Tuning a minibinder against an MIT domain-containing protein

The target, an MIT domain-containing protein from Saprolegniaceae: MNYGEAMTLVETAVAAEERGQYERAAQEYFMAASALQSAVQSESSPKIQQLLVVKAQQVEQWATNLFAWLAEGQPGAPPLRM

The starting design, an 88-residue helical minibinder: MSEIDKEFKKELEKLEKISAKAWDAYLEEGKDNSEAKKVIILILKDLIKGAEKLLELVKEKIGDEELIRDIERLIKQLKLQLKVIESR

In silico complex, binder last:
């Protein structure tokens, strides 16, 4: 899976989160992060690979934060994607 | 400075560092490699979306005018860089 295809999965997860489908979004963020790591493997440029790794780590962190919030019973507002 | 203001400033610093790396990748590899150029364009578009989201949050949560202007400056720079790349 290339970077463009992986980012489509990221946008799908964002859309699910914006609809309030937090469990779906959290799972889709992990799938998107895995797809981004796969895109790193298909990229030949080391500088581009580094940029993709940073994005994959960011998306994985979004998934982790959302799952933690869900596991705590959704206290307050959902975590910000930062 | 508040804790949330510090977090927003950290986020801007991350965007600025990633943006500089993306531009460096274009100059080194993307000018003469159409596949690398395509990926860099997509990375820049995502950075613009991320900066626009950060701008929205800063305006909503704290209204720090200096931070707002810094984010707006980054967005303008990224959009100009994208126009340059897409014209070549």

The site spans a helical surface of the target, including Y3, M7, K47, I48, L51, V54 and K55, and loop residues such as S45, R81 and M82. The binder meets it with helices 1 and 2. Nothing is measured in a lab: every structure and every outcome comes from a computed prediction. Each candidate is made from the running best and compared with it. Residues belong to the binder unless marked as the target's.

1. What happens with K21I in helix 1 and L42Y in helix 2? Predicted binding is weaker, and the starting design remains the running best. K21 originally grazes target L51, while L42 rests against target Y3. The candidate cannot be placed reliably on the target, so its contacts cannot be read, and neither substitution can be singled out.

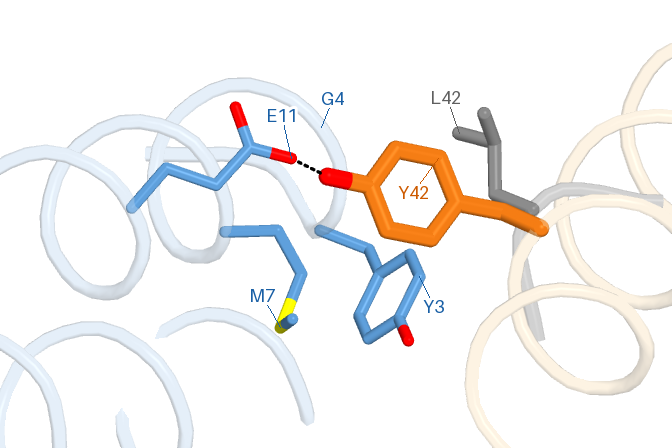
L42Y is shown near target Y3, G4, M7 and E11, with the old side chain gray, the new one orange and target residues blue. These views use one predicted model apiece and draw its polar contacts as dashes; the text goes by what most predictions agree on, which may be fewer bonds.

2. How do A36S and K53H, both in helix 2, affect the design? Predicted affinity increases greatly, and both are carried forward. Position 36 only brushes target I48 as either residue. K53 puts a positive charge near target R81, whereas H53 lies against that arginine and hydrogen bonds to its backbone. L57 also gains contact with target M82. Trading repulsion for a close fit is the likely explanation, though the pair does not isolate it.

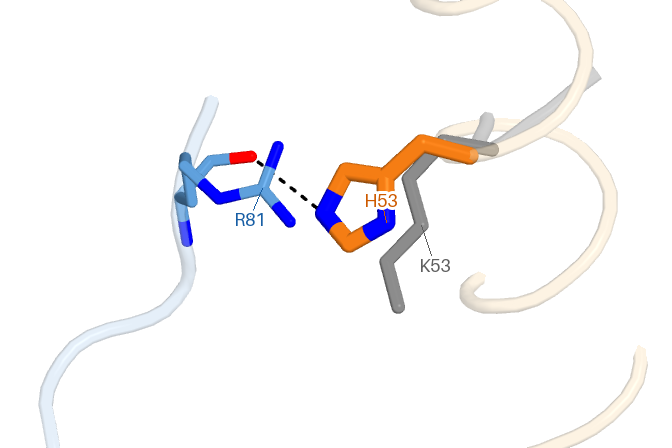
K53H is shown beside target R81.

3. What does E35H do in helix 2? It is predicted to improve binding and joins the running best. E35 has no lasting contact with the target, but H35 sits against target E43 and hydrogen bonds to it. A22 also meets target L51. Histidine can donate a hydrogen bond to a carboxylate, so it plausibly suits this acidic neighbour better than another glutamate does.

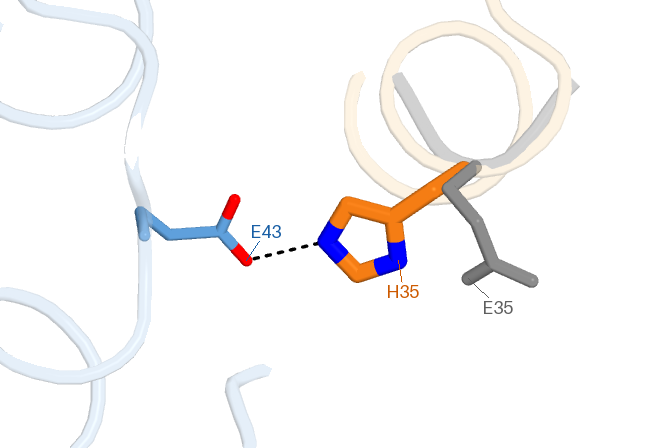
E35H is shown beside target E43.

4. How does the pairing of E29R in helix 1 with L42V in helix 2 fare? This candidate is expected to be a weaker binder and is set aside. E29 hydrogen bonds to target S45 and leans on target K47; R29 bonds to target S44 instead. V42 keeps target Y3 and adds target M7. Although E28 gains a salt bridge to target K47, I18 and A22 lose target V54 and L51, respectively. That reduced nonpolar contact may contribute.

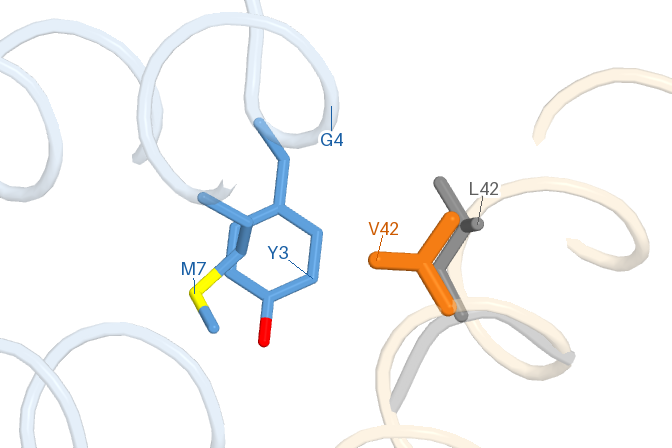
L42V is shown with target Y3, G4 and M7.

5. What follows from E11V and E29Q, both in helix 1? Predicted binding is essentially unchanged, so the running best stands. V11 contacts target M82, as E11 does. Q29 touches target S45 without the glutamate's hydrogen bond or its contact with target K47. E28 gains a salt bridge to that lysine, while A22 loses target L51 and L57 loses target M82. Gains and losses may cancel, but neither glutamate appears essential.

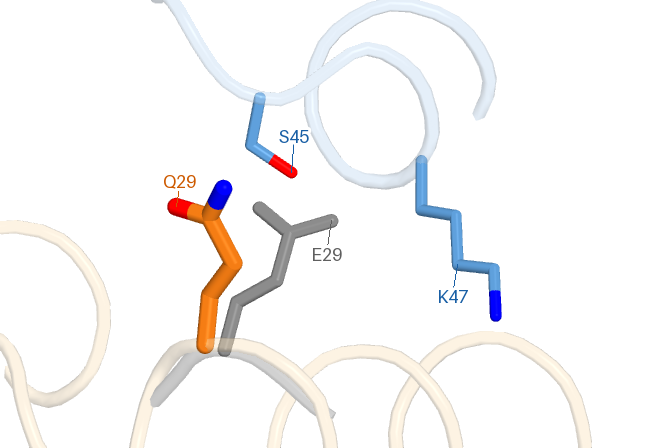
E29Q is shown near target S45 and K47.

6. What is the effect of E28Q in helix 1 together with L57F in helix 2? Predicted affinity decreases, and neither is kept. Q28 makes fuller contact with target K47 than E28 does, but has no charge to attract it. The larger F57 lies against target L80, whereas L57 meets target M82. Either the lost charge or the shifted nonpolar contact could be responsible.

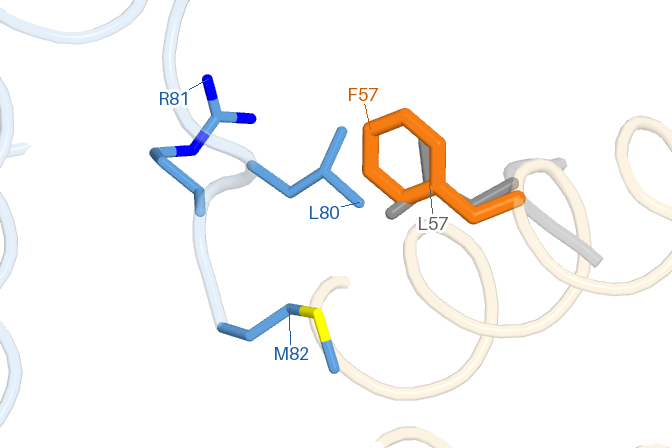
L57F is shown with target L80, R81 and M82.

7. Where do E28D in helix 1 and H35R in helix 2 leave the design? Predicted affinity stays about level, and the running best is retained. D28 forms a salt bridge with target K47, which E28 only skims here. R35 gives up the histidine's contact and hydrogen bond with target E43 and merely grazes target S42. One change may offset the other. An opposite charge nearby evidently does not guarantee a salt bridge.

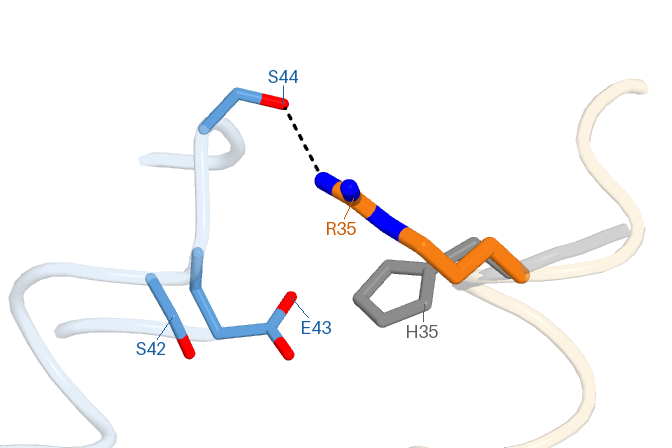
H35R is shown near target S42, E43 and S44.

8. What does I18T do in helix 1? Predicted binding is much the same, and the substitution is not adopted. I18 rests against target V54, while the smaller, more polar threonine makes only glancing contact with target L51 and V54. Because this substitution comes alone, it suggests that a close fit at position 18 contributes little.

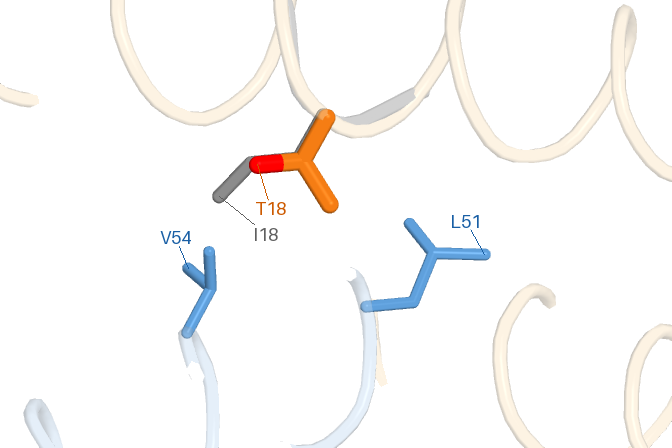
I18T is shown with target L51 and V54.

9. How does the design respond to A25V in helix 1 and R88V at the C-terminus? Predicted binding is stronger, and this becomes the running best. A25 scarcely reaches target K47 and L51; valine's extra methyl groups settle against both. Neither residue at position 88 engages the target. E28 takes over from D24 in a salt bridge to target K47, while V39 and I40 loosen from target Y3 and I48, respectively. Better filling at position 25 is the likelier cause, though R88V could act indirectly.

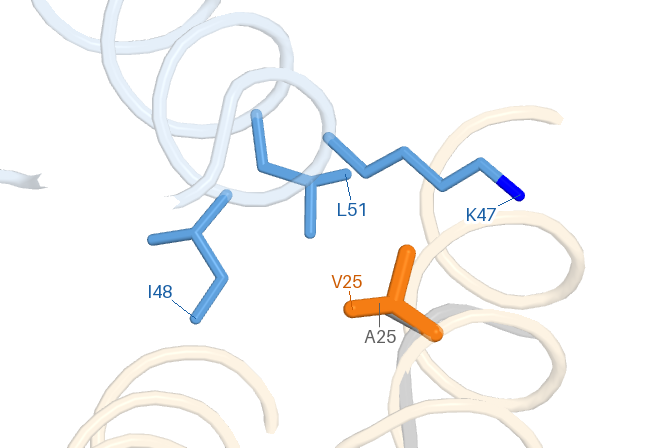
A25V is shown with target K47, I48 and L51.

10. What happens when H53V is made alone in helix 2? It is predicted to impair binding severely and is discarded. H53 lies along target R81 and hydrogen bonds to its backbone. Valine is shorter, cannot form a side-chain hydrogen bond, and holds no persistent target contact. It is uncharged too, so avoiding repulsion is apparently not enough: the histidine's own interactions seem to matter.

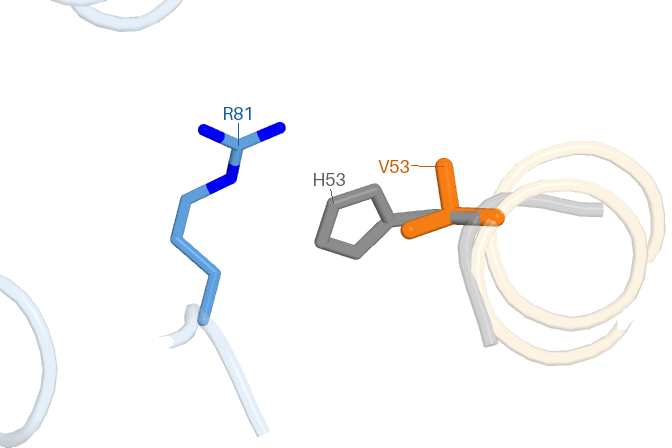
H53V is shown beside target R81.

11. What comes of combining H35Y and H53Q in helix 2? The candidate is expected to be a much weaker binder, so both histidines stay. Y35 preserves a hydrogen bond to target E43 but not the close fit. Q53 only brushes target R81, without the backbone hydrogen bond, and L57 loses target M82. Given candidate 10, position 53 is the main suspect, although Y35 may share the cost.

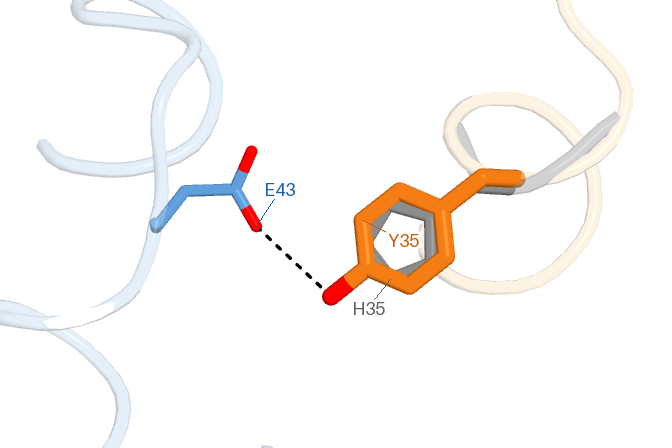
H35Y is shown beside target E43.

12. How do E29H in helix 1 and L42R in helix 2 fare together? Predicted affinity decreases sharply, leaving the running best in place. H29 lacks the glutamate's hydrogen bond to target S45 and just skims target K47. R42 keeps target Y3 and adds a salt bridge to target E11. Meanwhile D46 gains a hydrogen bond to target Y3 but loses its contact and salt bridge with target K55. The new interactions may come at the expense of a more useful one.

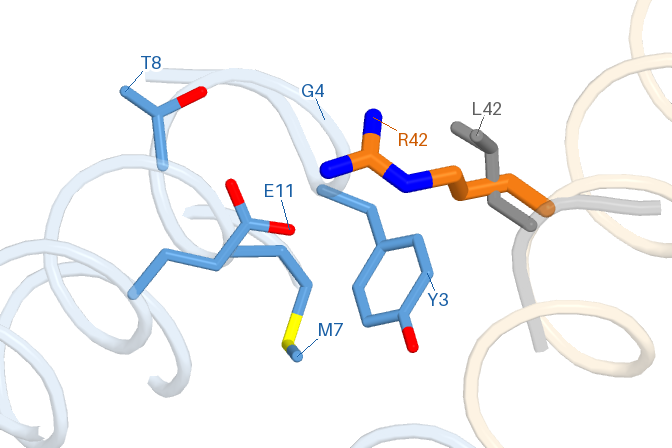
L42R is shown with target Y3, G4, M7, T8 and E11.

13. What do V25E in helix 1 and I40W in helix 2 produce? Predicted binding is far weaker, and both are dropped. E25 retains the valine's contact with target K47, without forming a salt bridge, and loses target L51. W40 presses against target I48 and L51, where I40 only grazes the latter. V39 gains target I48, but I18, E28 and I43 lose contacts with target V54, K47 and L52, respectively. The bulky ring may push the helices out of position, or the carboxylate may suit this largely nonpolar patch poorly.

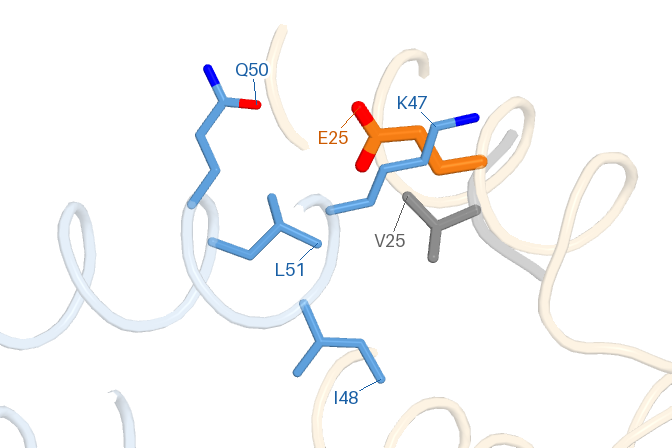
V25E is shown with target K47, I48, Q50 and L51.

14. What results from I4L in helix 1 and V39Q in helix 2? The pair is predicted to improve binding and enters the running best. Position 4 stays in faint contact with target L80. V39 lightly touches target Y3, E43, I48 and L52, whereas the longer Q39 lies against target Y3 and I48 and hydrogen bonds to target E43. V25 slips off target L51. Glutamine probably helps by offering a carbon stem to the nonpolar residues and an amide to the acid, though I4L is not tested separately.

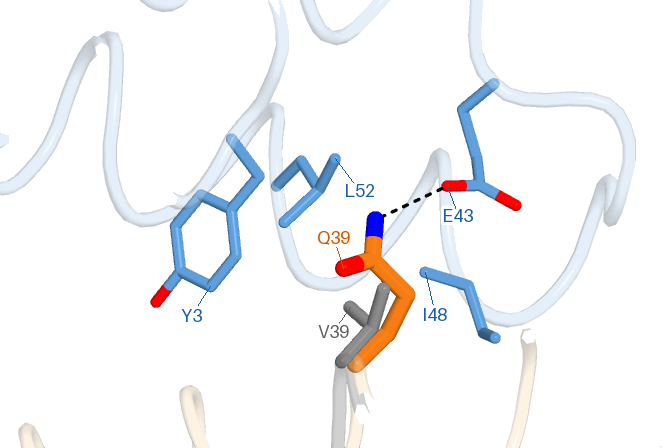
V39Q is shown with target Y3, E43, I48 and L52.

15. What is the result of L42Y and L57Y, both in helix 2? Predicted affinity decreases, and the leucines remain. Y42 keeps target Y3 and adds target G4. Y57 keeps target L80 and M82 and adds a hydrogen bond to the backbone of target R81. V25 gains target I48, while H35 loses its close fit against target E43. These mostly richer contacts do not readily explain the outcome.

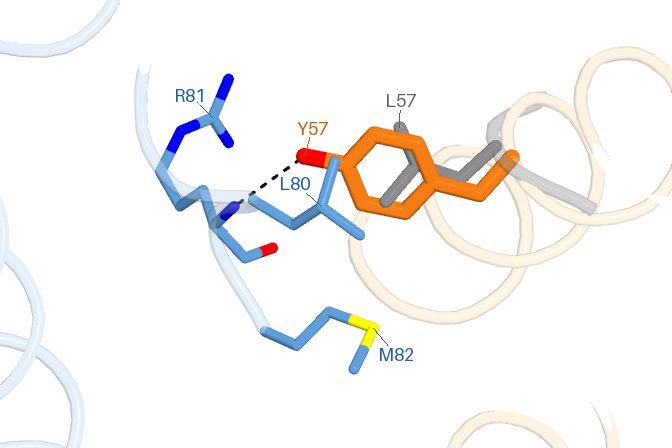
L57Y is shown with target L80, R81 and M82.

16. How do S36A in helix 2 and E86K in helix 3 affect the design? This candidate is expected to be a weaker binder and is not kept. Position 36 brushes target I48 before and after, and position 86 makes no regular target contact either way. V25 regains target L51, while H35 sits less closely against target E43. The contacts offer no clear cause, so the serine's value remains uncertain.

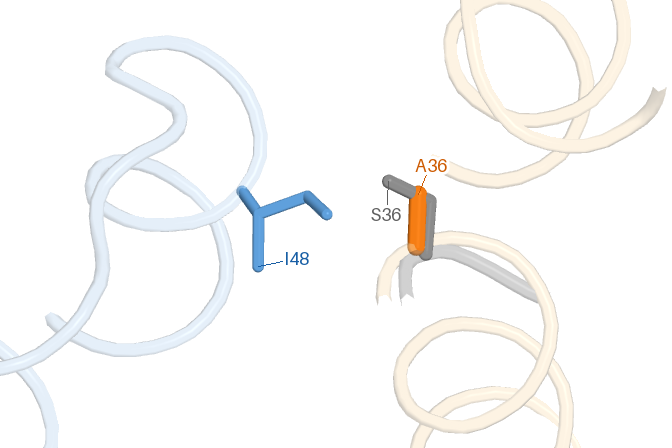
S36A is shown beside target I48.

17. What happens with A22Y and E29R, both in helix 1? They are predicted to impair binding greatly, and the running best holds. Beforehand, A22 grazes target L51 and E29 hydrogen bonds to target S45. No dependable arrangement of the new complex emerges. Tyrosine might crowd the interface, or arginine might be unwelcome near target K47, but both ideas are conjecture.

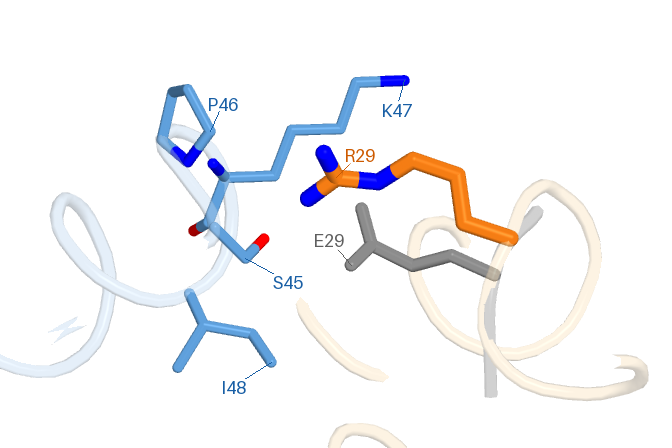
E29R is shown near target S45, P46, K47 and I48, with the variant laid onto the earlier design's pose.

The overall best is candidate 14, carrying I4L, A25V, E35H, S36A's reverse (A36S), V39Q, K53H and R88V. Its interface is modelled with confidence, and its predicted binding is far stronger than the starting design's.

Its sequence: MSELDKEFKKELEKLEKISAKAWDVYLEEGKDNSHSKKQIILILKDLIKGAEHLLELVKEKIGDEELIRDIERLIKQLKLQLKVIESV

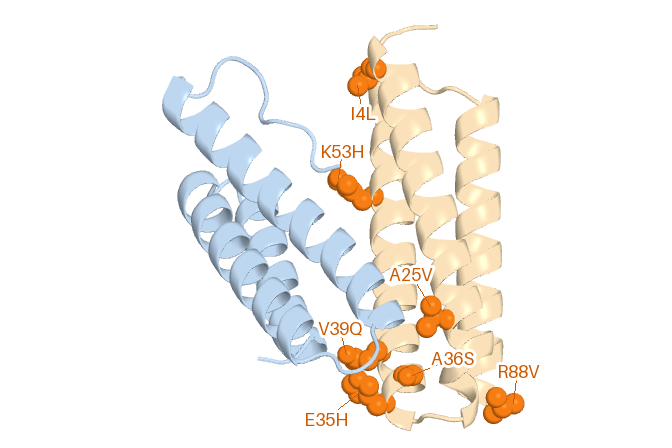
The whole final complex is shown with the target pale blue, the binder pale orange and side chains that differ from the start as orange spheres.

What does this target want from a binder? The predictions most clearly favor histidine at position 53, lying against target R81 and hydrogen bonding to its backbone. They also favor hydrogen-bond donors facing target E43: histidine at 35 and, with less direct evidence, glutamine at 39. Modest nonpolar side chains fill out the interface, with V25 against target K47, L42 and I43 against target Y3, and I43 also reaching target L51 and L52. F8 and L57 cover target L80 and M82. Salt bridges join E28 to target K47, D46 to target K55, and K49 to target E11, though none is tested alone. Positions 11 and 18 appear more tolerant.

The predictions argue against valine at 53, and probably lysine or glutamine there. Paired substitutions also suggest avoiding large aromatics at 22, 40, 42 and 57, glutamate at 25, arginine or histidine at 29, and valine or arginine at 42. Overall, they favor side chains that fit while preserving their neighbours' interactions, since an added contact alone often brings no predicted gain.